Interface mutations in a minibinder designed against ZntR

The target was ZntR, an HTH-type transcriptional regulator from Gammaproteobacteria.

Target sequence: MRIGELCVKTGLSKETVRYYERQGLLEKIPQPNRSNNYKVYSAVDLQRLKMIKHAKMLGFTLAEISDVLAVWVDDKFTAEQKQSALRRKLQQLEEKEAALTELRSRLVNALEKVGQPCVDEF

Starting binder, 79 residues: GLREVFERLLRDSRAARDFDALYRVLRRAARELDRRVPPSSPAGRRARREFSREAKLHLALQGVDDAKEADDTVEDALQ

Computed backbone of the complex, before any changes:
Amino acid sequence: MRIGELCVKTGLSKETVRYYERQGLLEKIPQPNRSNNYKVYSAVDLQRLKMIKHAKMLGFTLAEISDVLAVWVDDKFTAEQKQSALRRKLQQLEEKEAALTELRSRLVNALEKVGQPCVDEF
Amino acid sequence: GLREVFERLLRDSRAARDFDALYRVLRRAARELDRRVPPSSPAGRRARREFSREAKLHLALQGVDDAKEADDTVEDALQ
């Protein structure tokens, strides 16, 4: 299929599809010509883009996506492997939330000290 | 002027709902910079540093908090 149909089916813009292609995330298939307007994309590319879009919304990096992409598209990724990956990502998010909460508390305390006379530190 | 480019960048980046929308905003702004200032000029280099700073802030707000990925995204948008 050409890029226009691919964009309709994924809901992604042409720019984003080409960005993911430049990042090496799409299948390398023989092309009848070298123009971007005439590139042919496979059903594998469609499935890769759907997975990339979903994983990006969940906070996965492109490096993480690249590592598991072929396994996920080919249905070789077990439900247990998917759960494990999602739980690791959730733990990363929870760790970031805790760090931001601590940082916010430090800033609140610093603001309180600015309003006090004769305070030498934050 | 360049101020208008950055005002649109800020406004449109804040309205972007996902990575796809944000990336389109960044590409548009990068093309506008290319039309207004040569990248090799001092003004062009300053404008691109400011673009990178703003882009990375909005990428982080979208969950792109990996420094390498953010750098790669900005470099690609400037191409």
């Amino acid at each position: 299929m050409r890029i226009g149909e691919l964009c309709v089916k994924t809901g992604l813009s042409k720019e984003t599809v080409r960005y993911y292609e430049r990042q090496g995330l799409l299948e390398k298939i023989p092309q009848p010509n070298r123009s971007n307007n005439y590139k042919v994309y496979s059903a594998v590319d469609l499935q890769r883009l759907k997975m990339i879009k979903h994983a990006k919304m969940l906070g996965f990096t492109l490096a993480e996506i690249s590592d598991v992409l072929a396994v996920w598209v080919d249905d070789k990724f077990t439900a247990e492997q998917k759960q494990s990956a999602l739980r690791r990502k959730l733990q990363q998010l929870e760790e970031k939330e805790a760090a931001l909460t601590e940082l916010r508390s430090r800033l609140v305390n610093a603001l309180e000290k600015v309003g006090q006379p004769c305070v030498d530190e934050f | 002027g360049l101020r208008e480019v950055f005002e649109r960048l800020l406004r449109d980046s804040r309205a972007a709902r996902d990575f796809d929308a944000l990336y389109r905003v960044l590409r548009r702004a990068a093309r506008e910079l290319d039309r207004r200032v040569p990248p090799s000029s001092p003004a062009g280099r300053r404008a691109r540093r400011e673009f990178s700073r703003e882009a990375k802030l909005h990428l982080a707000l979208q969950g792109v908090d990996d420094a390498k990925e953010a750098d790669d995204t900005v470099e690609d948008a400037l191409q």

The site on ZntR comprised the helical residues E15, T16, Y19, Y20, R22, Q23, K56, M57 and L62, with the loops G11 to S13 and G59 to T61. All structures and binding outcomes described here were computed, not measured. Below, target residues are labelled as such, and all other residues belong to the binder.

In round 1, D65A/K68A yielded a binder predicted to grip the target less firmly than the starting design. Loop residue D65 had formed a salt bridge with target K96, whereas K68 in helix 4 had no steady partner. The variant could not be placed reliably, leaving the cause unresolved.

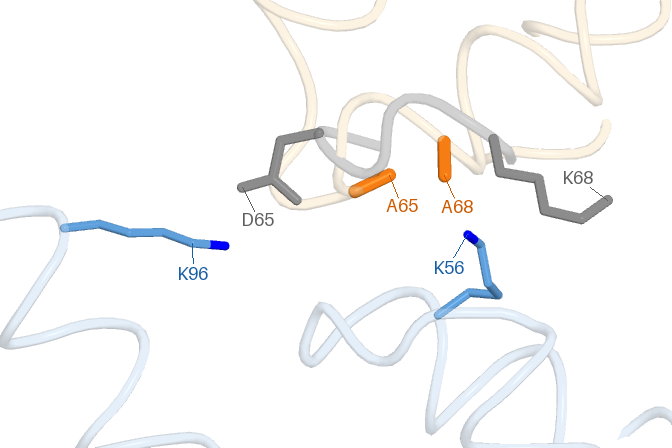
D65A/K68A overlaid on the earlier pose near target K56 and K96, with old side chains in gray, new ones in orange and target residues in blue. Each close-up shows one of several predicted models, with close polar atoms joined by dashes; the text counts only contacts that most of the models share.

Given D20Q/V64Y, the round 2 variant was expected to fall far short of the starting design. D20 in helix 2 had lain against target L12 and T16 and hydrogen-bonded to target S13 and T16, including the serine's backbone, while loop residue V64 only grazed target K56. No dependable complex emerged. The longer, neutral glutamine may have fitted these closely spaced donors poorly, although the tyrosine could also have contributed.

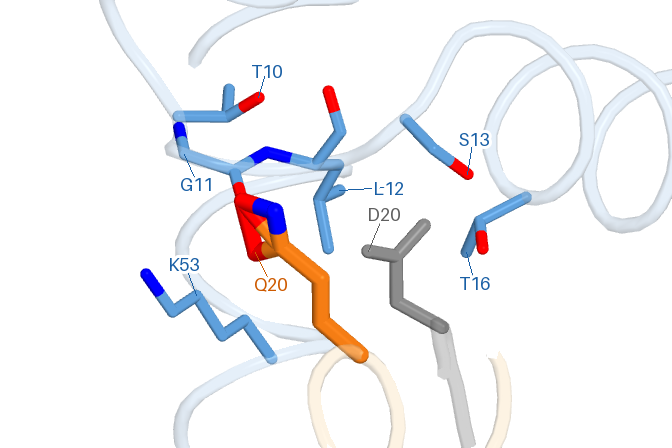
D20Q beside target L12, S13 and T16.

Had F19L/D20Q been adopted in round 3, the target would have been held far more weakly, according to the prediction. F19 in helix 2 had rested against target Y19, Y20 and K56, a surface that leucine would probably cover less fully. The binding mode was again uncertain, casting suspicion on the shared D20Q.

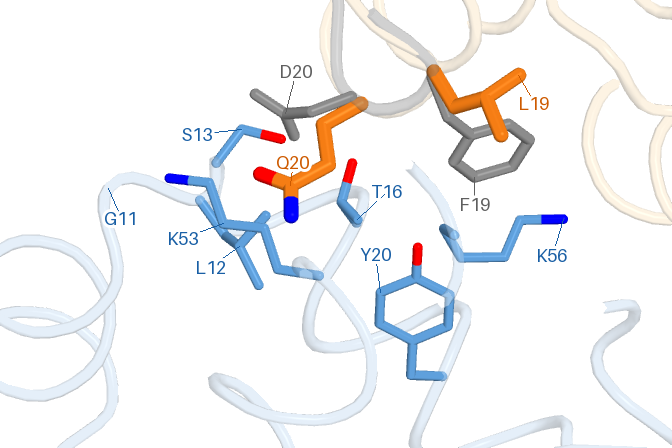
F19L/D20Q overlaid on the earlier pose near target S13, T16, Y20 and K56.

In round 4, modelling placed Y23L/E69D far below the starting design, with no reliable geometry. Y23 in helix 2 had covered target E15, T16 and Y19 and hydrogen-bonded to target R22. E69 in helix 4 had paired with target K56 while contacting target L62 and hydrogen-bonding to its backbone. Both replacements were shorter and may have lacked the necessary reach.

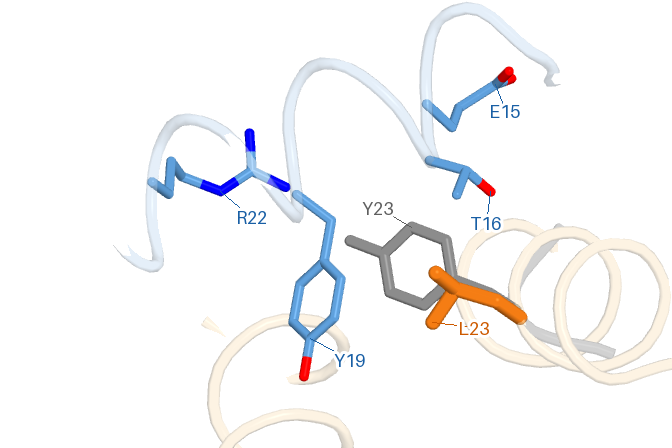
Y23L overlaid on the earlier pose among target E15, T16, Y19 and R22.

D20Y/D76E, in round 5, was predicted to weaken binding greatly. D76 in helix 4 had leaned on target Y19 and formed a salt bridge with target R22. Glutamate preserved that charge, so a bulky ring in the polar niche of D20 seemed the likelier cause, but no trustworthy structure was available to check.

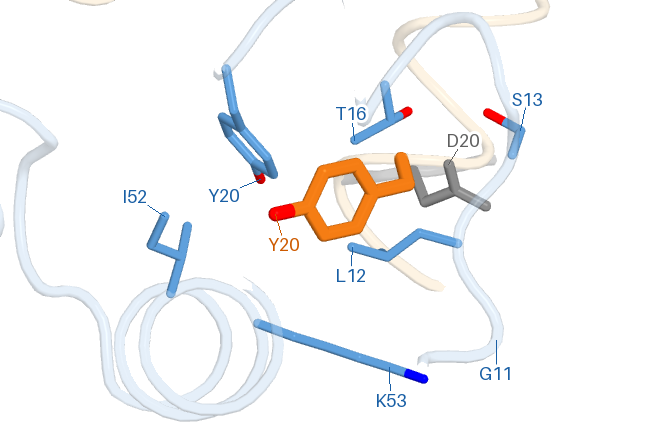
D20Y overlaid on the earlier pose near target L12, S13 and T16.

In round 6, R27K/T73V was computed to favor complex formation. In helix 4, V73 gave up threonine's hydrogen bond to target Y19 but kept the packing, suggesting that a nonpolar group suited this ring. In helix 2, K27 remained near the like-charged target R22, R31 gained a salt bridge to target E15, and D20 lost its packing against target T16. Neither mutation could be credited alone, and the variant became the current lead.

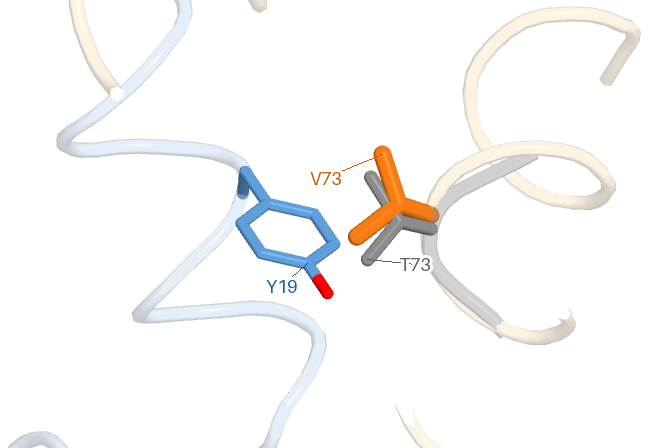
T73V beside target Y19.

D65Q/E69Y gave a binder in round 7 that was predicted to grip far less firmly than the current lead. The mutations removed the carboxylates that had paired with target K96 and K56, respectively. The variant's placement was uncertain, but tyrosine seemed a poor substitute for a glutamate that had engaged both a lysine and the target backbone.

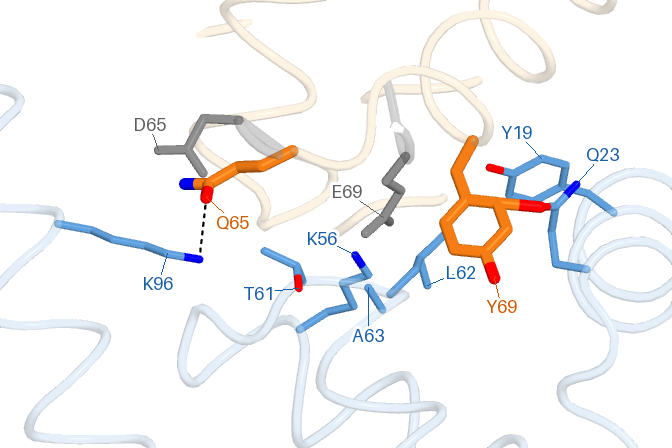
D65Q/E69Y with target K56, L62 and K96.

With R24M/E69D, the round 8 variant was expected to bind much less well than the current lead. R24 in helix 2 had rested against target S13, and the new contacts could not be established. As in round 4, an acid shortened at position 69 may have been unable to span target K56 and L62.

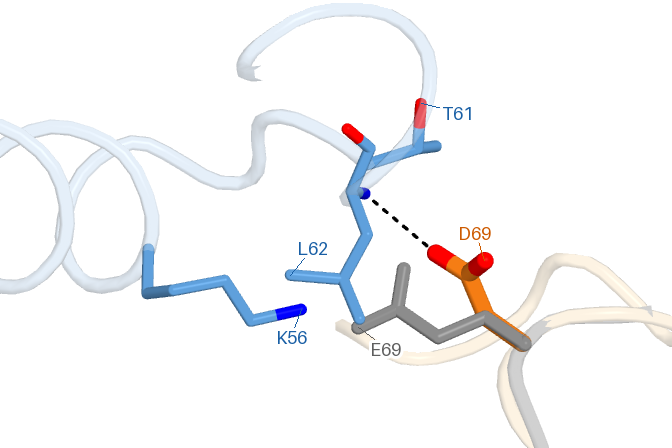
E69D near target K56, T61 and L62.

Adopting R24L/E69Y in round 9 would have loosened the predicted hold on the target severely. The pair replaced the arginine beside target S13 and again removed the charge facing target K56. No credible arrangement was found, consistent with a need for E69, though a role for R24 remained possible.

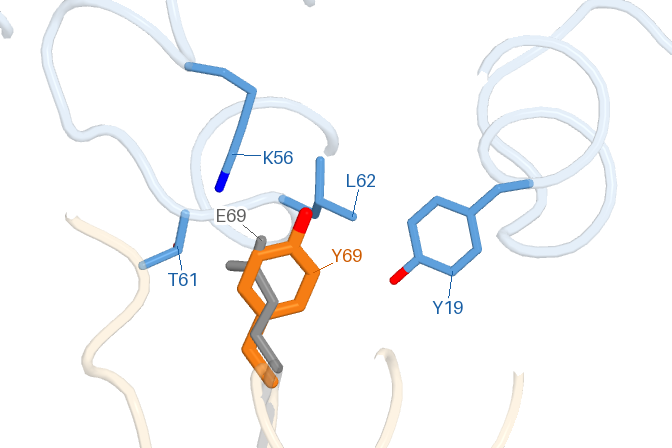
E69Y overlaid on the earlier pose near target Y19, K56 and L62.

In round 10, the prediction placed V64G/D65S above the current lead. S65 lost the salt bridge to target K96 and only brushed target K56, but the backbones of G63 and G64 now hydrogen-bonded to that same K56. F19 packed against it too, and D20 regained its packing with target T16. Glycine's flexibility may have let the loop turn its backbone toward the lysine. Both mutations were carried forward.

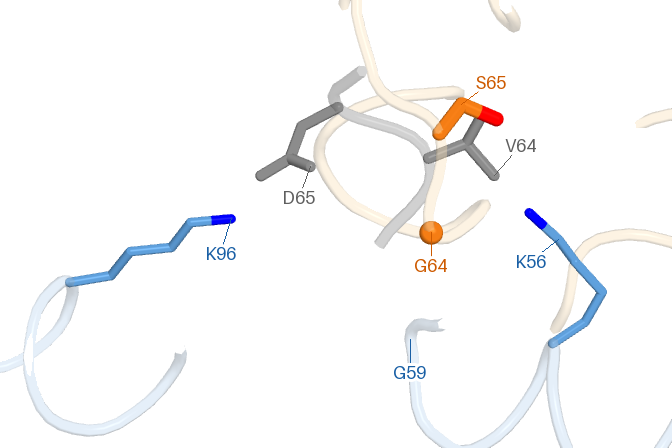
V64G/D65S with target K56, G59 and K96.

K27R/G64P weakened modelled binding in round 11. R27 acquired packing and a salt bridge with target E15, but P64 only skimmed target K56, G59 and K96, and the backbone hydrogen bonds from positions 63 and 64 disappeared. Stiffening the loop may have cost more than the new ion pair supplied.

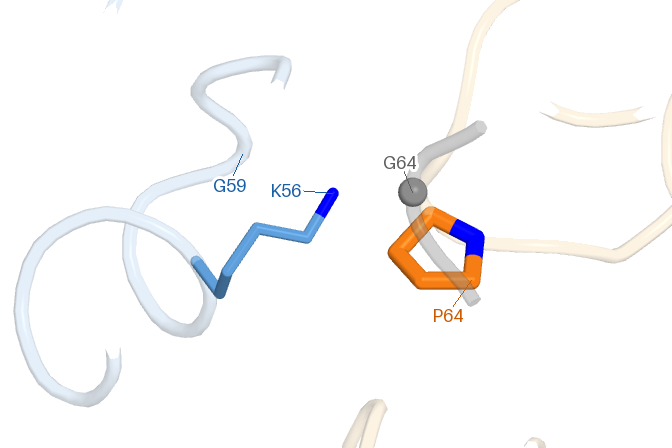
G64P beside target K56 and G59.

In round 12, D20Q/E69L was predicted to disfavor complex formation strongly. The binder lost the carboxylate serving target S13 and T16 and the one serving target K56 and L62. Removing anchors from both parts of the site plausibly explained why it had no well-defined position.

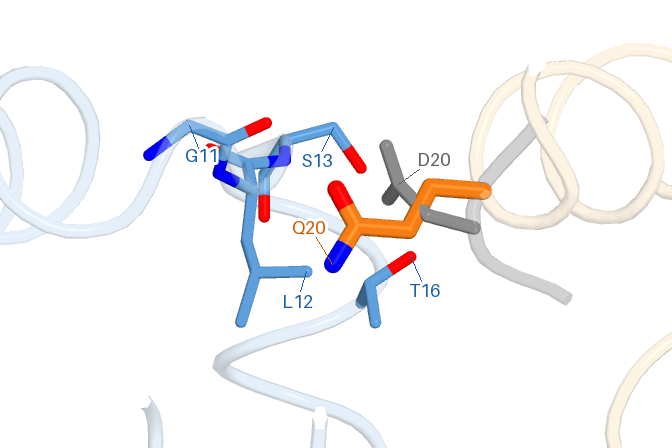
D20Q overlaid on the earlier pose near target G11, L12, S13 and T16.

G64V/D76S, in round 13, produced a binder whose computed grip was far weaker than that of the current lead. V64 made only glancing contact with target K56, while S76 still met target Y19 but offered target R22 a hydrogen bond in place of a salt bridge. F19 lost its packing with target K56, as did Y23 with target T16. These losses apparently outweighed any relief from K27 moving away from target R22.

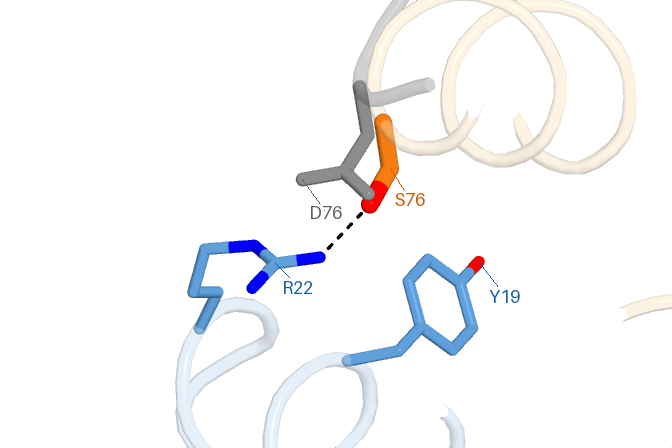
D76S with target Y19 and R22.

Given D20I/D72T in round 14, the variant was expected to trail the current lead by a wide margin, and its orientation was unresolved. D72 in helix 4 had scarcely reached target Y19. The more probable liability was I20, whose side chain could not hydrogen-bond to target S13 or T16.

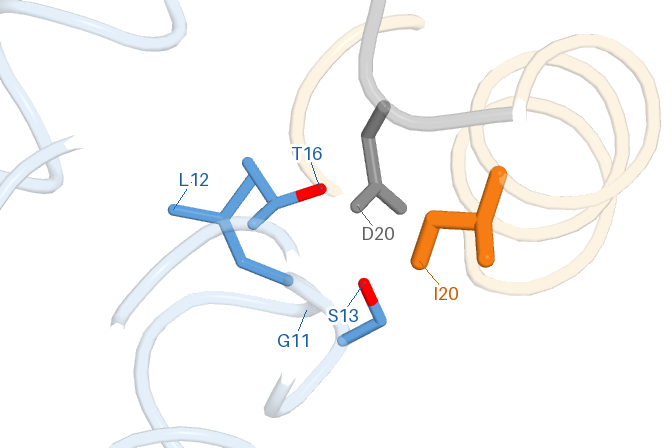
D20I overlaid on the earlier pose near target L12, S13 and T16.

Had Y23R/K27H been adopted in round 15, the modelled hold would have been much weaker. R23 contacted target T16 and Y19 and hydrogen-bonded to target T16 and the backbone of target E15, but brought positive charge close to target R22. H27 only grazed target E15, R31 lost its salt bridge there, and F19 lost contact with target T16. Repulsion and the missing aromatic ring may both have contributed.

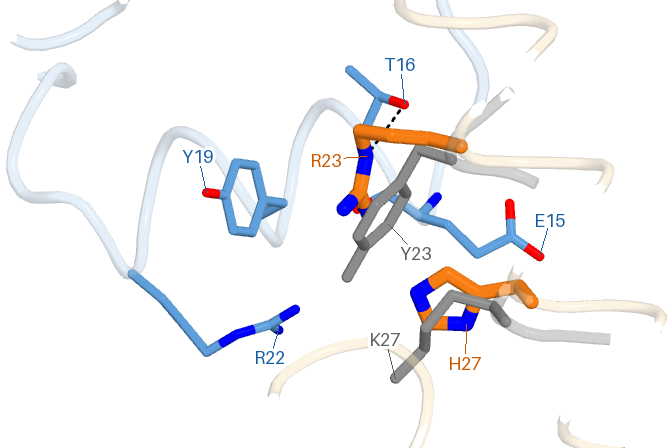
Y23R/K27H among target E15, T16, Y19 and R22.

In round 16, modelling ranked L10A/G63M above the current lead. Position 10 in helix 1 had no steady target contact before or after. M63 in helix 3 lightly touched target K56, G59 and F60, while the backbone hydrogen bonds from positions 63 and 64 to target K56 were lost. The contacts did not explain the gain. Both mutations were retained.

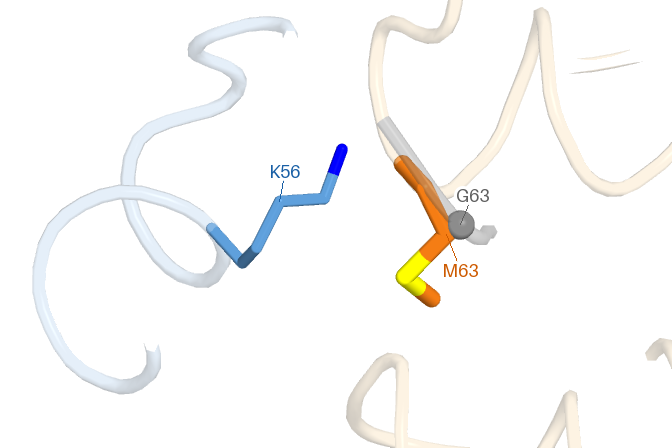
G63M beside target K56.

K27R/G64V was predicted to weaken binding sharply in round 17. K27 had sat near target R22, and G64 had just reached target G59 and T61. The new complex was poorly defined, but together with rounds 11 and 13 it suggested that the loop preferred glycine, without excluding an effect of R27.

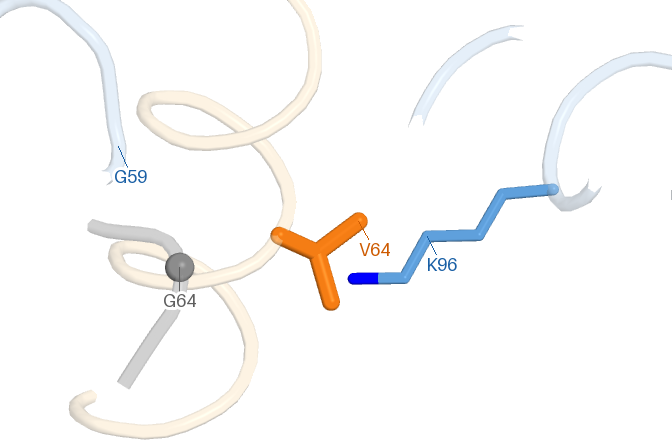
G64V overlaid on the earlier pose near target G59 and K96.

In round 18, Y23F/M63D left predicted complex formation about unchanged. F23 kept the packing with target E15, T16 and Y19 without the hydrogen bond to target R22, suggesting that the ring mattered more than the hydroxyl. However, D63 gained a salt bridge to target K56 and D20 lost packing with target T16, so opposing effects may have cancelled. The mutations were not retained.

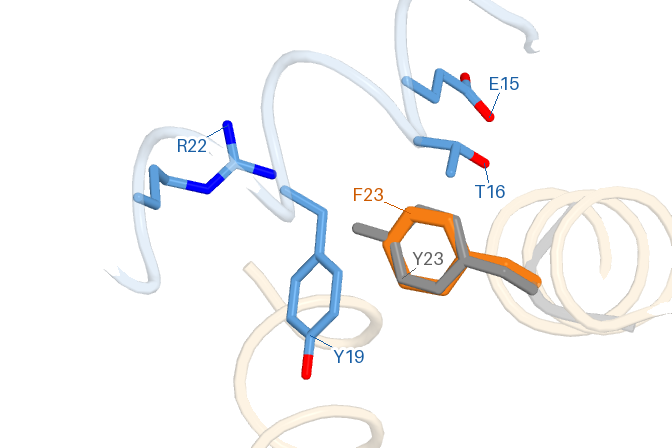
Y23F among target E15, T16, Y19 and R22.

The best design was that of round 16, which carried L10A/R27K/G63M/V64G/D65S/T73V. It was predicted to bind far better than the starting design, with a confidently modelled interface.

Final sequence: GLREVFERLARDSRAARDFDALYRVLKRAARELDRRVPPSSPAGRRARREFSREAKLHLALQMGSDAKEADDVVEDALQ

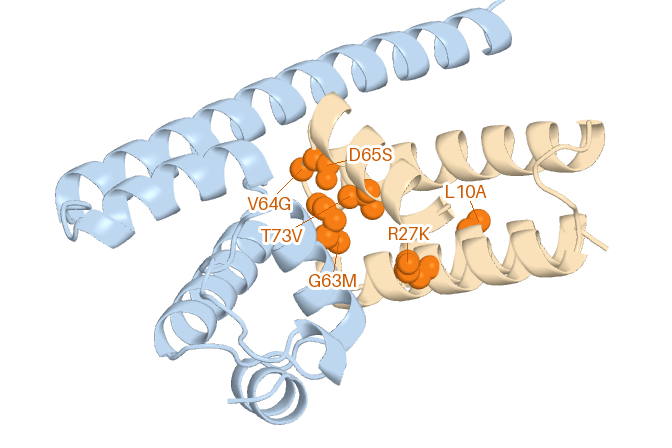
The final complex, with the target in pale blue, the binder in pale orange and side chains that differ from the start as orange spheres.

Overall, the predictions favored an aromatic patch flanked by acids. F19 and a ring at position 23 covered the surface around target T16 and Y19, with V73 also against that tyrosine. The preferred acids were a short aspartate at position 20 for target S13 and T16, a longer glutamate at 69 for target K56 and the backbone of target L62, and an aspartate at 76 for target R22. R24 lay against target S13, R31 paired with target E15, and D66 met target T61. Glycine was favored at position 64, whereas position 63 appeared more tolerant. Because mutations came in pairs, these assignments remained inferences, but the predictions argued against replacing D20, shortening or neutralizing E69, removing the charge at 76, placing leucine or arginine at 23, or restricting the loop with valine or proline at 64.